The target, a helix-turn-helix DNA binding domain protein from Julieunavirus, offers an awkward mix of chemistry. At this site, oily side chains lie beside charged ones on the helices, while glycine-rich loops offer backbone and small polar groups. A binder must cover the oily parts without burying polar atoms that lack a partner.

Target sequence: MSPREEVGLPKYPDVEVELLGQDGNGFGIVAKVQRALRQAGVPAAEVTAYVNEATDGDYDNLLAVTGQWITIR

Starting antibody Fv: VH: QVQLQESGPGLVKPSQTLSLSCTVSGGSISNSLYSWSWIRQYPGKGLEWIGYISHKGYTDYNPSLKSRITISQHTSENQFSLKLNSVTVADTAVYYCARYIYDIDTATYTAIWGQGTMVTVSS VL: QSVLTQPPSASGSPGQSVTISCTGTSSDVGRLSSVSWYQHHPGKAPKLIISEDSIRPSGVPDRFSGSKSGNTASLTVSGLQAEDEAEYYCSSFVKFRREVFGGGTKLTVL

Modelled complex:
Amino acid sequence: MSPREEVGLPKYPDVEVELLGQDGNGFGIVAKVQRALRQAGVPAAEVTAYVNEATDGDYDNLLAVTGQWITIR
Amino acid sequence: QVQLQESGPGLVKPSQTLSLSCTVSGGSISNSLYSWSWIRQYPGKGLEWIGYISHKGYTDYNPSLKSRITISQHTSENQFSLKLNSVTVADTAVYYCARYIYDIDTATYTAIWGQGTMVTVSS
Amino acid sequence: QSVLTQPPSASGSPGQSVTISCTGTSSDVGRLSSVSWYQHHPGKAPKLIISEDSIRPSGVPDRFSGSKSGNTASLTVSGLQAEDEAEYYCSSFVKFRREVFGGGTKLTVL
Repeated sequence: MSPREEVGLPKYPDVEVELLGQDGNGFGIVAKVQRALRQAGVPAAEVTAYVNEATDGDYDNLLAVTGQWITIR
Repeated sequence: QVQLQESGPGLVKPSQTLSLSCTVSGGSISNSLYSWSWIRQYPGKGLEWIGYISHKGYTDYNPSLKSRITISQHTSENQFSLKLNSVTVADTAVYYCARYIYDIDTATYTAIWGQGTMVTVSS
Repeated sequence: QSVLTQPPSASGSPGQSVTISCTGTSSDVGRLSSVSWYQHHPGKAPKLIISEDSIRPSGVPDRFSGSKSGNTASLTVSGLQAEDEAEYYCSSFVKFRREVFGGGTKLTVL
């Protein structure tokens, strides 16, 4: 079972991204999360997987995928 | 090099449906990193976002226009389209299509717009 | 009514700097997020000159700079040149790919 499939934990739980402020809307969420993943040393293939999953749907999908990958504050 | 070209009638009568196409050359509309938008500019006024379509066909529309808009993709023709129902003189504008692309390498987005096509709604 | 507020006009002499503001609102739909700036010469395609508040796309001169503080974004054009005379629009994304625009600023080079 991959870390993403475990109950209650995102894939990279120590990566935290603040979305409750001004940056919680719009297209910038993907950019903010990607930068946080890179800064944490996450491999490039994994960063690409997040971007593809997050952008492969609507706003609800973006938020759901983001919560599956990182800790939303 | 990606280019976008709007096409459609320049003149539409009130109450009819405005139909526009955007032809994409030099790239595919099936890429998950792209989204395809319609934007219009009223004569002598600012820009108004109409809506977008994603590579999988997800759409979102400007709430002020939502009841009259359909955006569709036609992947075999590398085109996407806008239909705006029940037009009035207030829909007279230059209509632009645009490609938004997320660049994974820079963690930024960019946009390329077409040159626009003028649509006049008049009797 | 534009969701984002810009001054309707701005002006400067060649070689000077001009700053154009873009102010959002406190509401969810009007709050600034990822801000873009477009340069639009009439009859041509609008050109993206700033994305992500401050990033210049390839080919945009470094005399164009962007910044954001709180709910106000700024575009600064330094070393003003005649070809910079255009309309400038800010935009912000709301809910992923939904976009709102400012009312535009007509920049005149004196």

Numbering runs sequentially along each chain. Antibody residues are marked heavy or light, and all others belong to the target. Every structure and outcome here comes from computer prediction, with nothing measured in a lab.

## Mutant 1

What happens when heavy Y102H, heavy Y109D and light F96I come together? Heavy Tyr102 touches Phe27, Val30, Ala31 and Val51 and hydrogen bonds to Gln34. Heavy Tyr109 meets Phe27, and light Phe96 rests against Thr55, Asp58, Tyr59 and Leu62, its backbone bonded to Gly26.

Result: The trio is predicted to destabilize the complex greatly, leaving no reliable binding arrangement. Lost nonpolar contact is a likely cause, but no single change can be blamed.

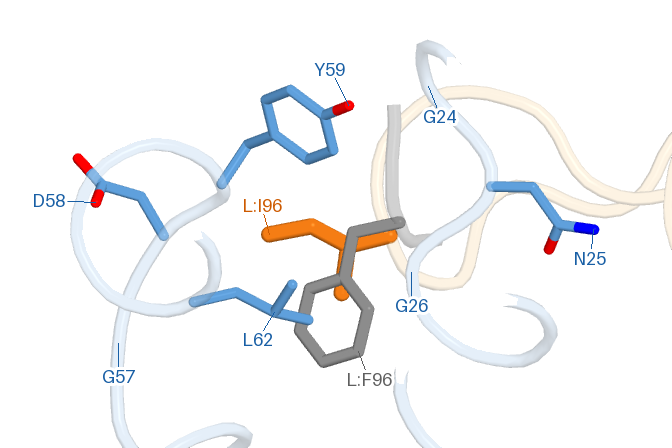
Light F96I near Gly26, Tyr59 and Leu62, with the old side chain gray, the new one orange and target residues blue. Throughout, dashed lines are the polar contacts of just the one model drawn; the description keeps to bonds found in a majority of the models.

## Mutant 2

What does light F96A do alone, trimming the ring beside Tyr59 and Leu62 to a methyl?

Result: Again, a large destabilization is predicted, and the antibody cannot be placed with confidence. Alanine probably leaves too much of this patch uncovered in the starting design.

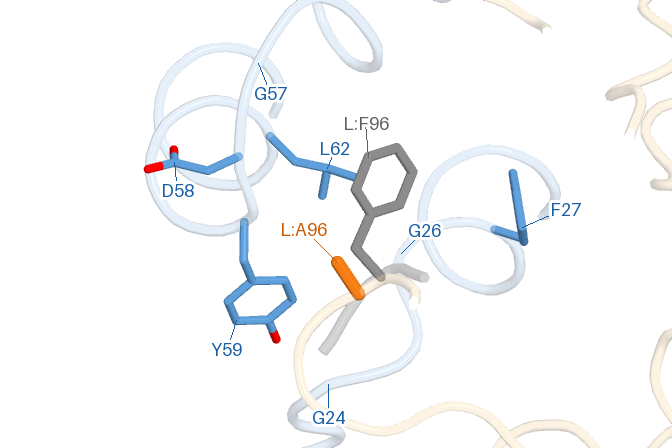
Light F96A near Asp58, Tyr59 and Leu62.

## Mutant 3

How does heavy A107F fare, where alanine touches Gln34 and its backbone hydrogen bonds to Arg35?

Result: The change is predicted to destabilize the complex. The ring reaches Gln34, Arg35 and Arg38, but backbone hydrogen bonds to Arg35, Arg38 and Gly26 disappear, as does the salt bridge from light Glu52 to Arg35. Its bulk probably displaces the loop.

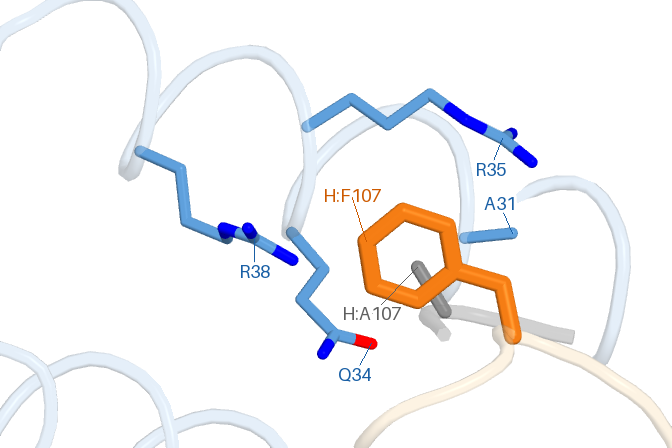
Heavy A107F beside Gln34, Arg35 and Arg38.

## Mutant 4

What follows from heavy L33I, where leucine only grazes Val51, Asn52 and Thr55?

Result: This swap is predicted to stabilize the complex and is carried forward. Isoleucine grazes the same residues, while light Ser33 gains contact with Asn25 and heavy Ala107 loses contact with Gln34. The contacts do not clearly explain the gain.

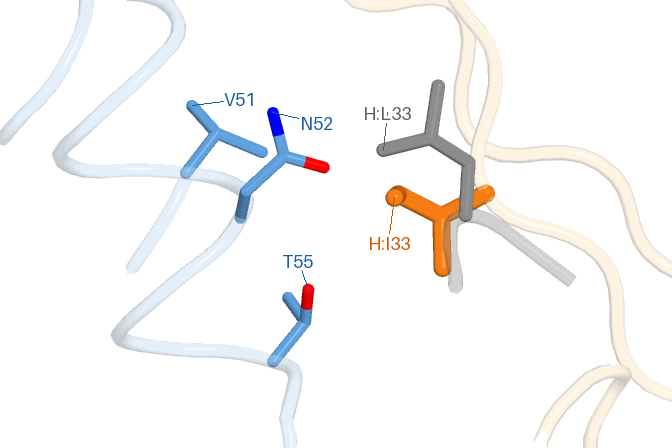
Heavy L33I near Val51, Asn52 and Thr55.

## Mutant 5

Does light G30D matter, at a glycine with no lasting target contact?

Result: Predicted stability stays level with the best design so far, and the change is dropped. Aspartate finds no steady partner either, and gains and losses elsewhere seem to cancel.

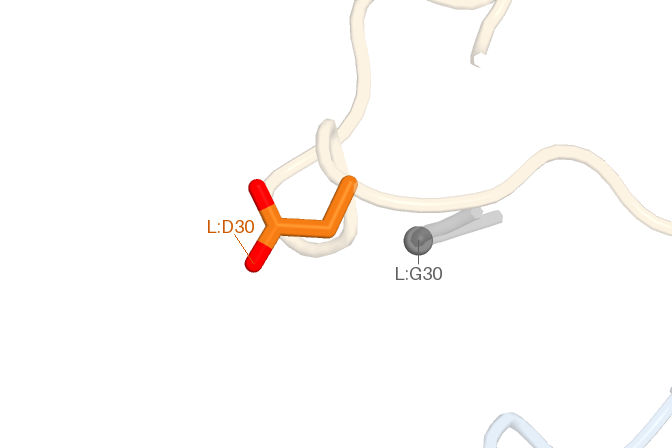
Light G30D, with no target residue close enough to draw.

## Mutant 6

What about heavy Y58L, where tyrosine lies against Gly57?

Result: The complex is predicted to be about as stable as before, so tyrosine stays. Leucine also covers Gly57, suggesting that this contact needs no ring.

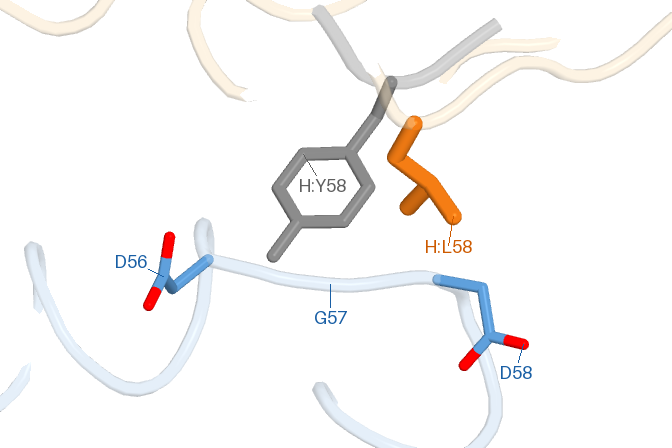
Heavy Y58L beside Asp56, Gly57 and Asp58.

## Mutant 7

How do heavy Y58N, heavy I104N and light F96S act together? Heavy Tyr58 covers Gly57, and heavy Ile104 touches Thr48 and Val51 while making backbone hydrogen bonds with Gln34 and Arg38. Light Phe96 contacts a patch including Phe27, Tyr59 and Leu62.

Result: Severe destabilization is predicted, with no dependable docking. Smaller polar side chains probably cover these surfaces poorly, though their separate effects are unknown.

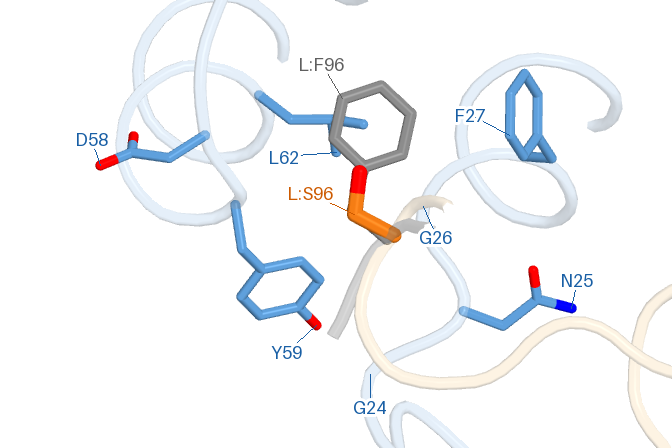
Light F96S near Phe27, Tyr59 and Leu62.

## Mutant 8

What does light F93Y do, adding a hydroxyl to a ring that now just brushes Asp23, Gly24 and Asn25?

Result: The prediction is a more stable complex, and this becomes the best design so far. The antibody shifts, and the tyrosine settles along Gln22 through Asn25. Heavy Ile33 and heavy Tyr100 reach Phe27, while light Phe96 withdraws from it. A polar-tipped ring plausibly suits this polar loop.

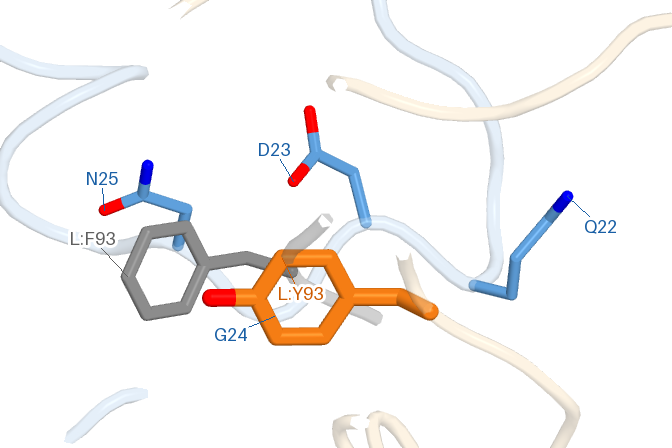
Light F93Y along Gln22, Asp23, Gly24 and Asn25.

## Mutant 9

What comes of combining heavy S35Y, light F96G and light R97N? Heavy Ser35 touches Phe27, and light Phe96 now has no persistent contact. Light Arg97 meets Gly24 and Tyr59 and forms a salt bridge with Asp60.

Result: No appreciable change in stability is predicted, and the set is not kept. Heavy Tyr35 touches Phe27, while light Gly96 and light Asn97 hydrogen bond to the backbone of Gly24 and Gly26, respectively. These bonds may offset the lost salt bridge.

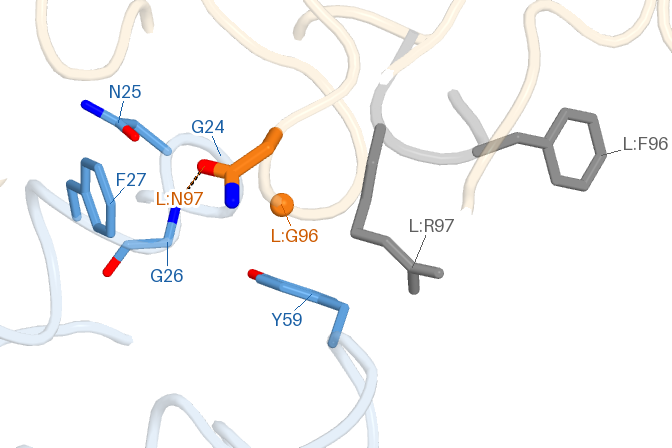
Light R97N and F96G near Gly24, Gly26 and Tyr59.

## Mutant 10

What does light F96G do by itself, removing a ring that makes no steady contact?

Result: Alone, it is predicted to destabilize the complex sharply. Glycine makes no steady contact either, and the heavy chain loses contacts with Thr55, Asp58 and Arg38. The ring may support the loop's shape, a role the companion changes in mutant 9 could have compensated for.

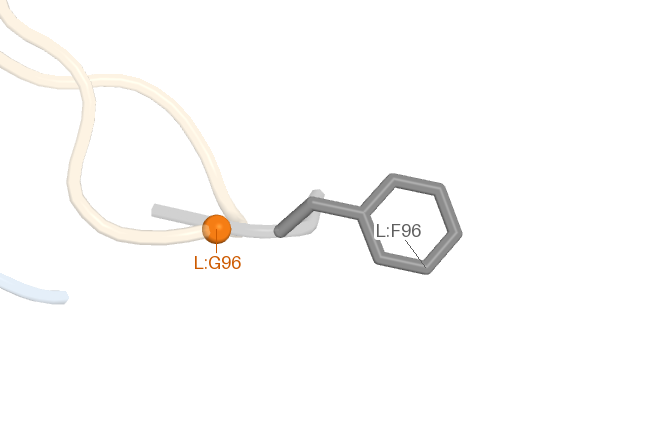
Light F96G, with no target residue within drawing range.

## Mutant 11

How does light E52D fare, shortening a glutamate that touches Gly28 and pairs with Arg35?

Result: A much less stable complex is predicted. The salt bridge survives, but the Gly28 contact goes, and light Tyr93 and light Arg97 lose Gly24. Reach therefore seems to matter beyond charge.

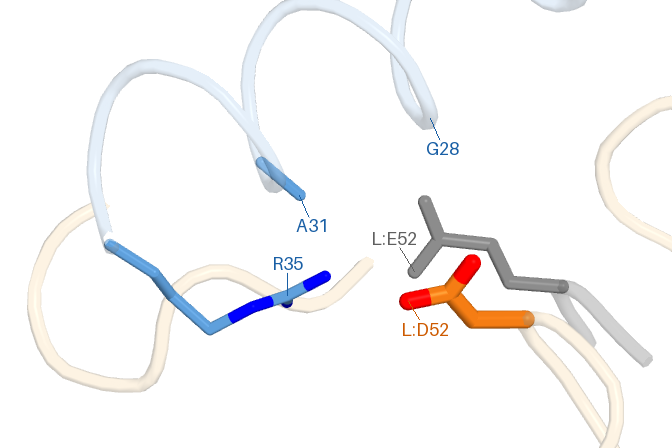
Light E52D near Gly28, Ala31 and Arg35.

## Mutant 12

What happens with heavy S35Y, heavy Y100F and light R97N? Both heavy residues touch Phe27, while light Arg97 contacts Gly24, Tyr59 and Asp60.

Result: Together they are predicted to stabilize the complex, and all three are carried forward. Heavy Tyr35 and heavy Phe100 contact Phe27, light Asn97 retains Tyr59, and both heavy Tyr35 and light Tyr93 gain hydrogen bonds to Asn25. These gains may outweigh the lost Asp60 salt bridge, but credit cannot be divided among the changes.

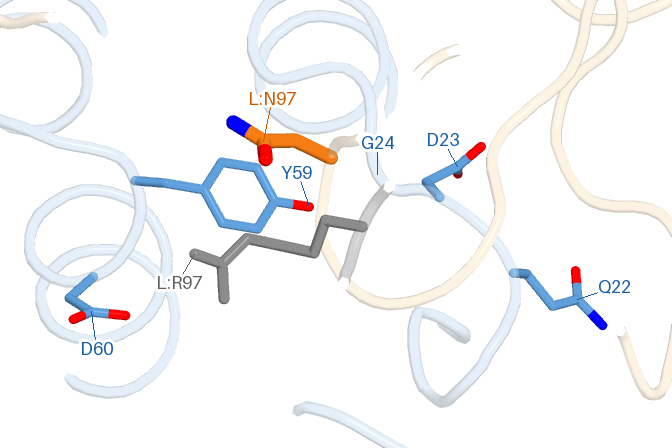
Light R97N near Gly24, Tyr59 and Asp60.

## Mutant 13

What is the effect of light N97Q, lengthening the amide that touches Tyr59?

Result: The longer side chain is predicted to destabilize the complex. It touches Phe27 and hydrogen bonds to the backbone of Gly26 and Phe27, but heavy Phe100 loses Phe27 and heavy Tyr35 loses its Asn25 bond. The new contacts apparently displace more useful ones.

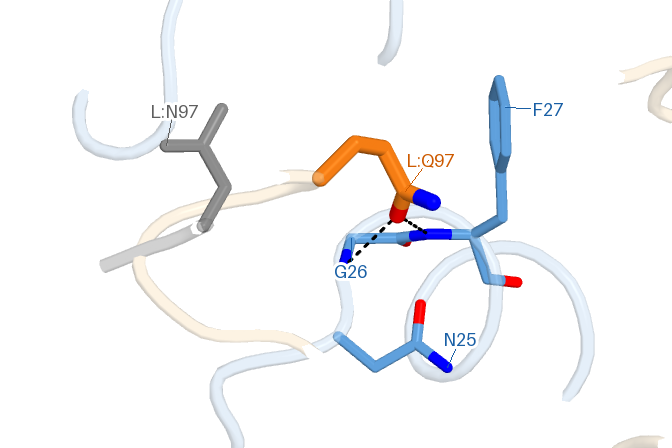
Light N97Q beside Asn25, Gly26 and Phe27.

## Mutant 14

What about heavy Y109N, replacing a ring that lies against Asn25 and Phe27?

Result: Predicted stability falls steeply, and no trustworthy binding arrangement emerges. A small polar side chain probably cannot cover Phe27, which also fits the aspartate in mutant 1.

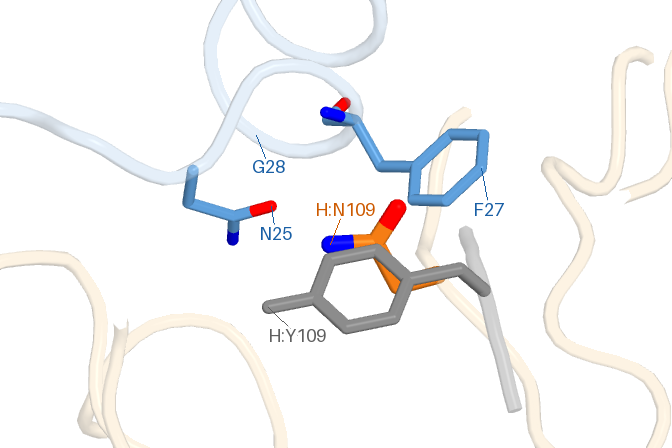
Heavy Y109N near Asn25, Phe27 and Gly28.

## Mutant 15

How does heavy H55N turn out, where histidine rests against Thr55?

Result: This change is predicted to destabilize the complex greatly. Asparagine holds no steady contact, and both tyrosine hydrogen bonds to Asn25 vanish. The histidine ring may help keep the whole antibody in position.

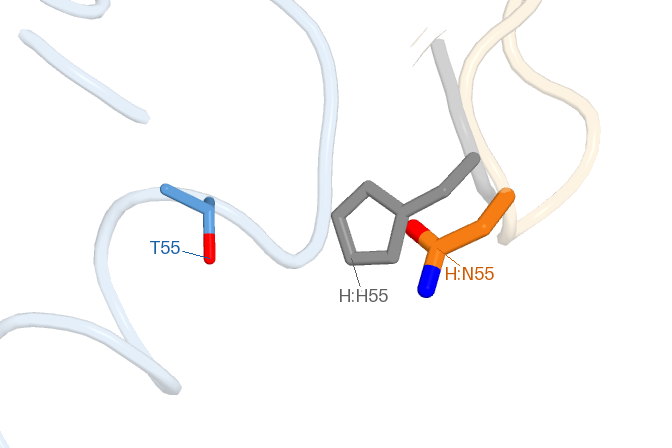
Heavy H55N beside Thr55.

## Mutant 16

What does light S34N do at a serine with no consistent target contact?

Result: Destabilization is predicted. Asparagine touches Asn25 and hydrogen bonds to its backbone, while heavy Tyr58 loses Asp58. These contacts do not readily explain the decline.

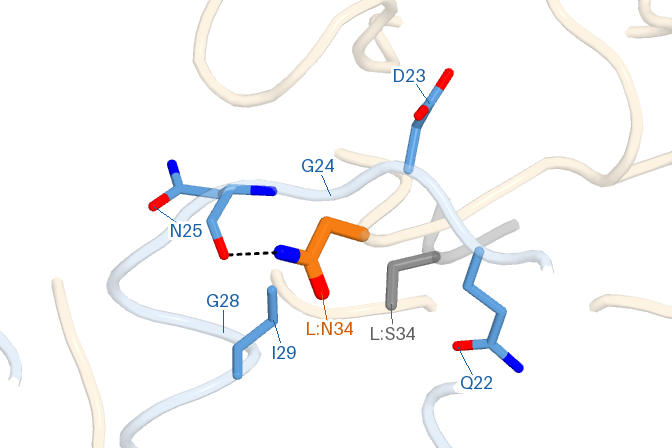
Light S34N near Asp23, Gly24 and Asn25.

## What the target wants

The best design overall is mutant 12, carrying heavy L33I, S35Y and Y100F with light F93Y and R97N. Its complex is predicted to be far more stable than the starting one, with a confidently modelled interface.

Final sequence: VH: QVQLQESGPGLVKPSQTLSLSCTVSGGSISNSIYYWSWIRQYPGKGLEWIGYISHKGYTDYNPSLKSRITISQHTSENQFSLKLNSVTVADTAVYYCARFIYDIDTATYTAIWGQGTMVTVSS VL: QSVLTQPPSASGSPGQSVTISCTGTSSDVGRLSSVSWYQHHPGKAPKLIISEDSIRPSGVPDRFSGSKSGNTASLTVSGLQAEDEAEYYCSSYVKFNREVFGGGTKLTVL

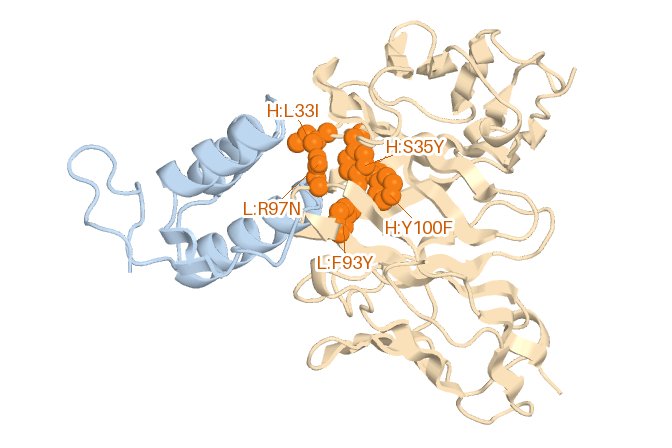
The whole final complex, with the target pale blue, the antibody pale orange and changed side chains as orange spheres.

The predictions favor surrounding Phe27 with nonpolar and aromatic side chains: heavy Ile33, Tyr35, Phe100, Tyr102 and Tyr109. At Asn25, they favor hydrogen-bonding rings, supplied by heavy Tyr35 and light Tyr93.

Along the helix bearing Gln34, Arg35 and Arg38, the favored design uses heavy Tyr102 and backbone hydrogen bonds at heavy Ile104, Asp105 and Ala107, with position 107 kept small. Heavy His55 covers Thr55, heavy Lys56 pairs with Asp56, and heavy position 58 tolerates tyrosine or leucine. On the light chain, the predictions prefer glutamate's reach at 52 and asparagine over glutamine at 97.

They argue against shrinking heavy Tyr109, heavy His55 or light Phe96 alone, even though the last lacks steady target contact. They also caution against enlarging heavy Ala107 or light Ser34, where new local contacts accompany lower predicted stability.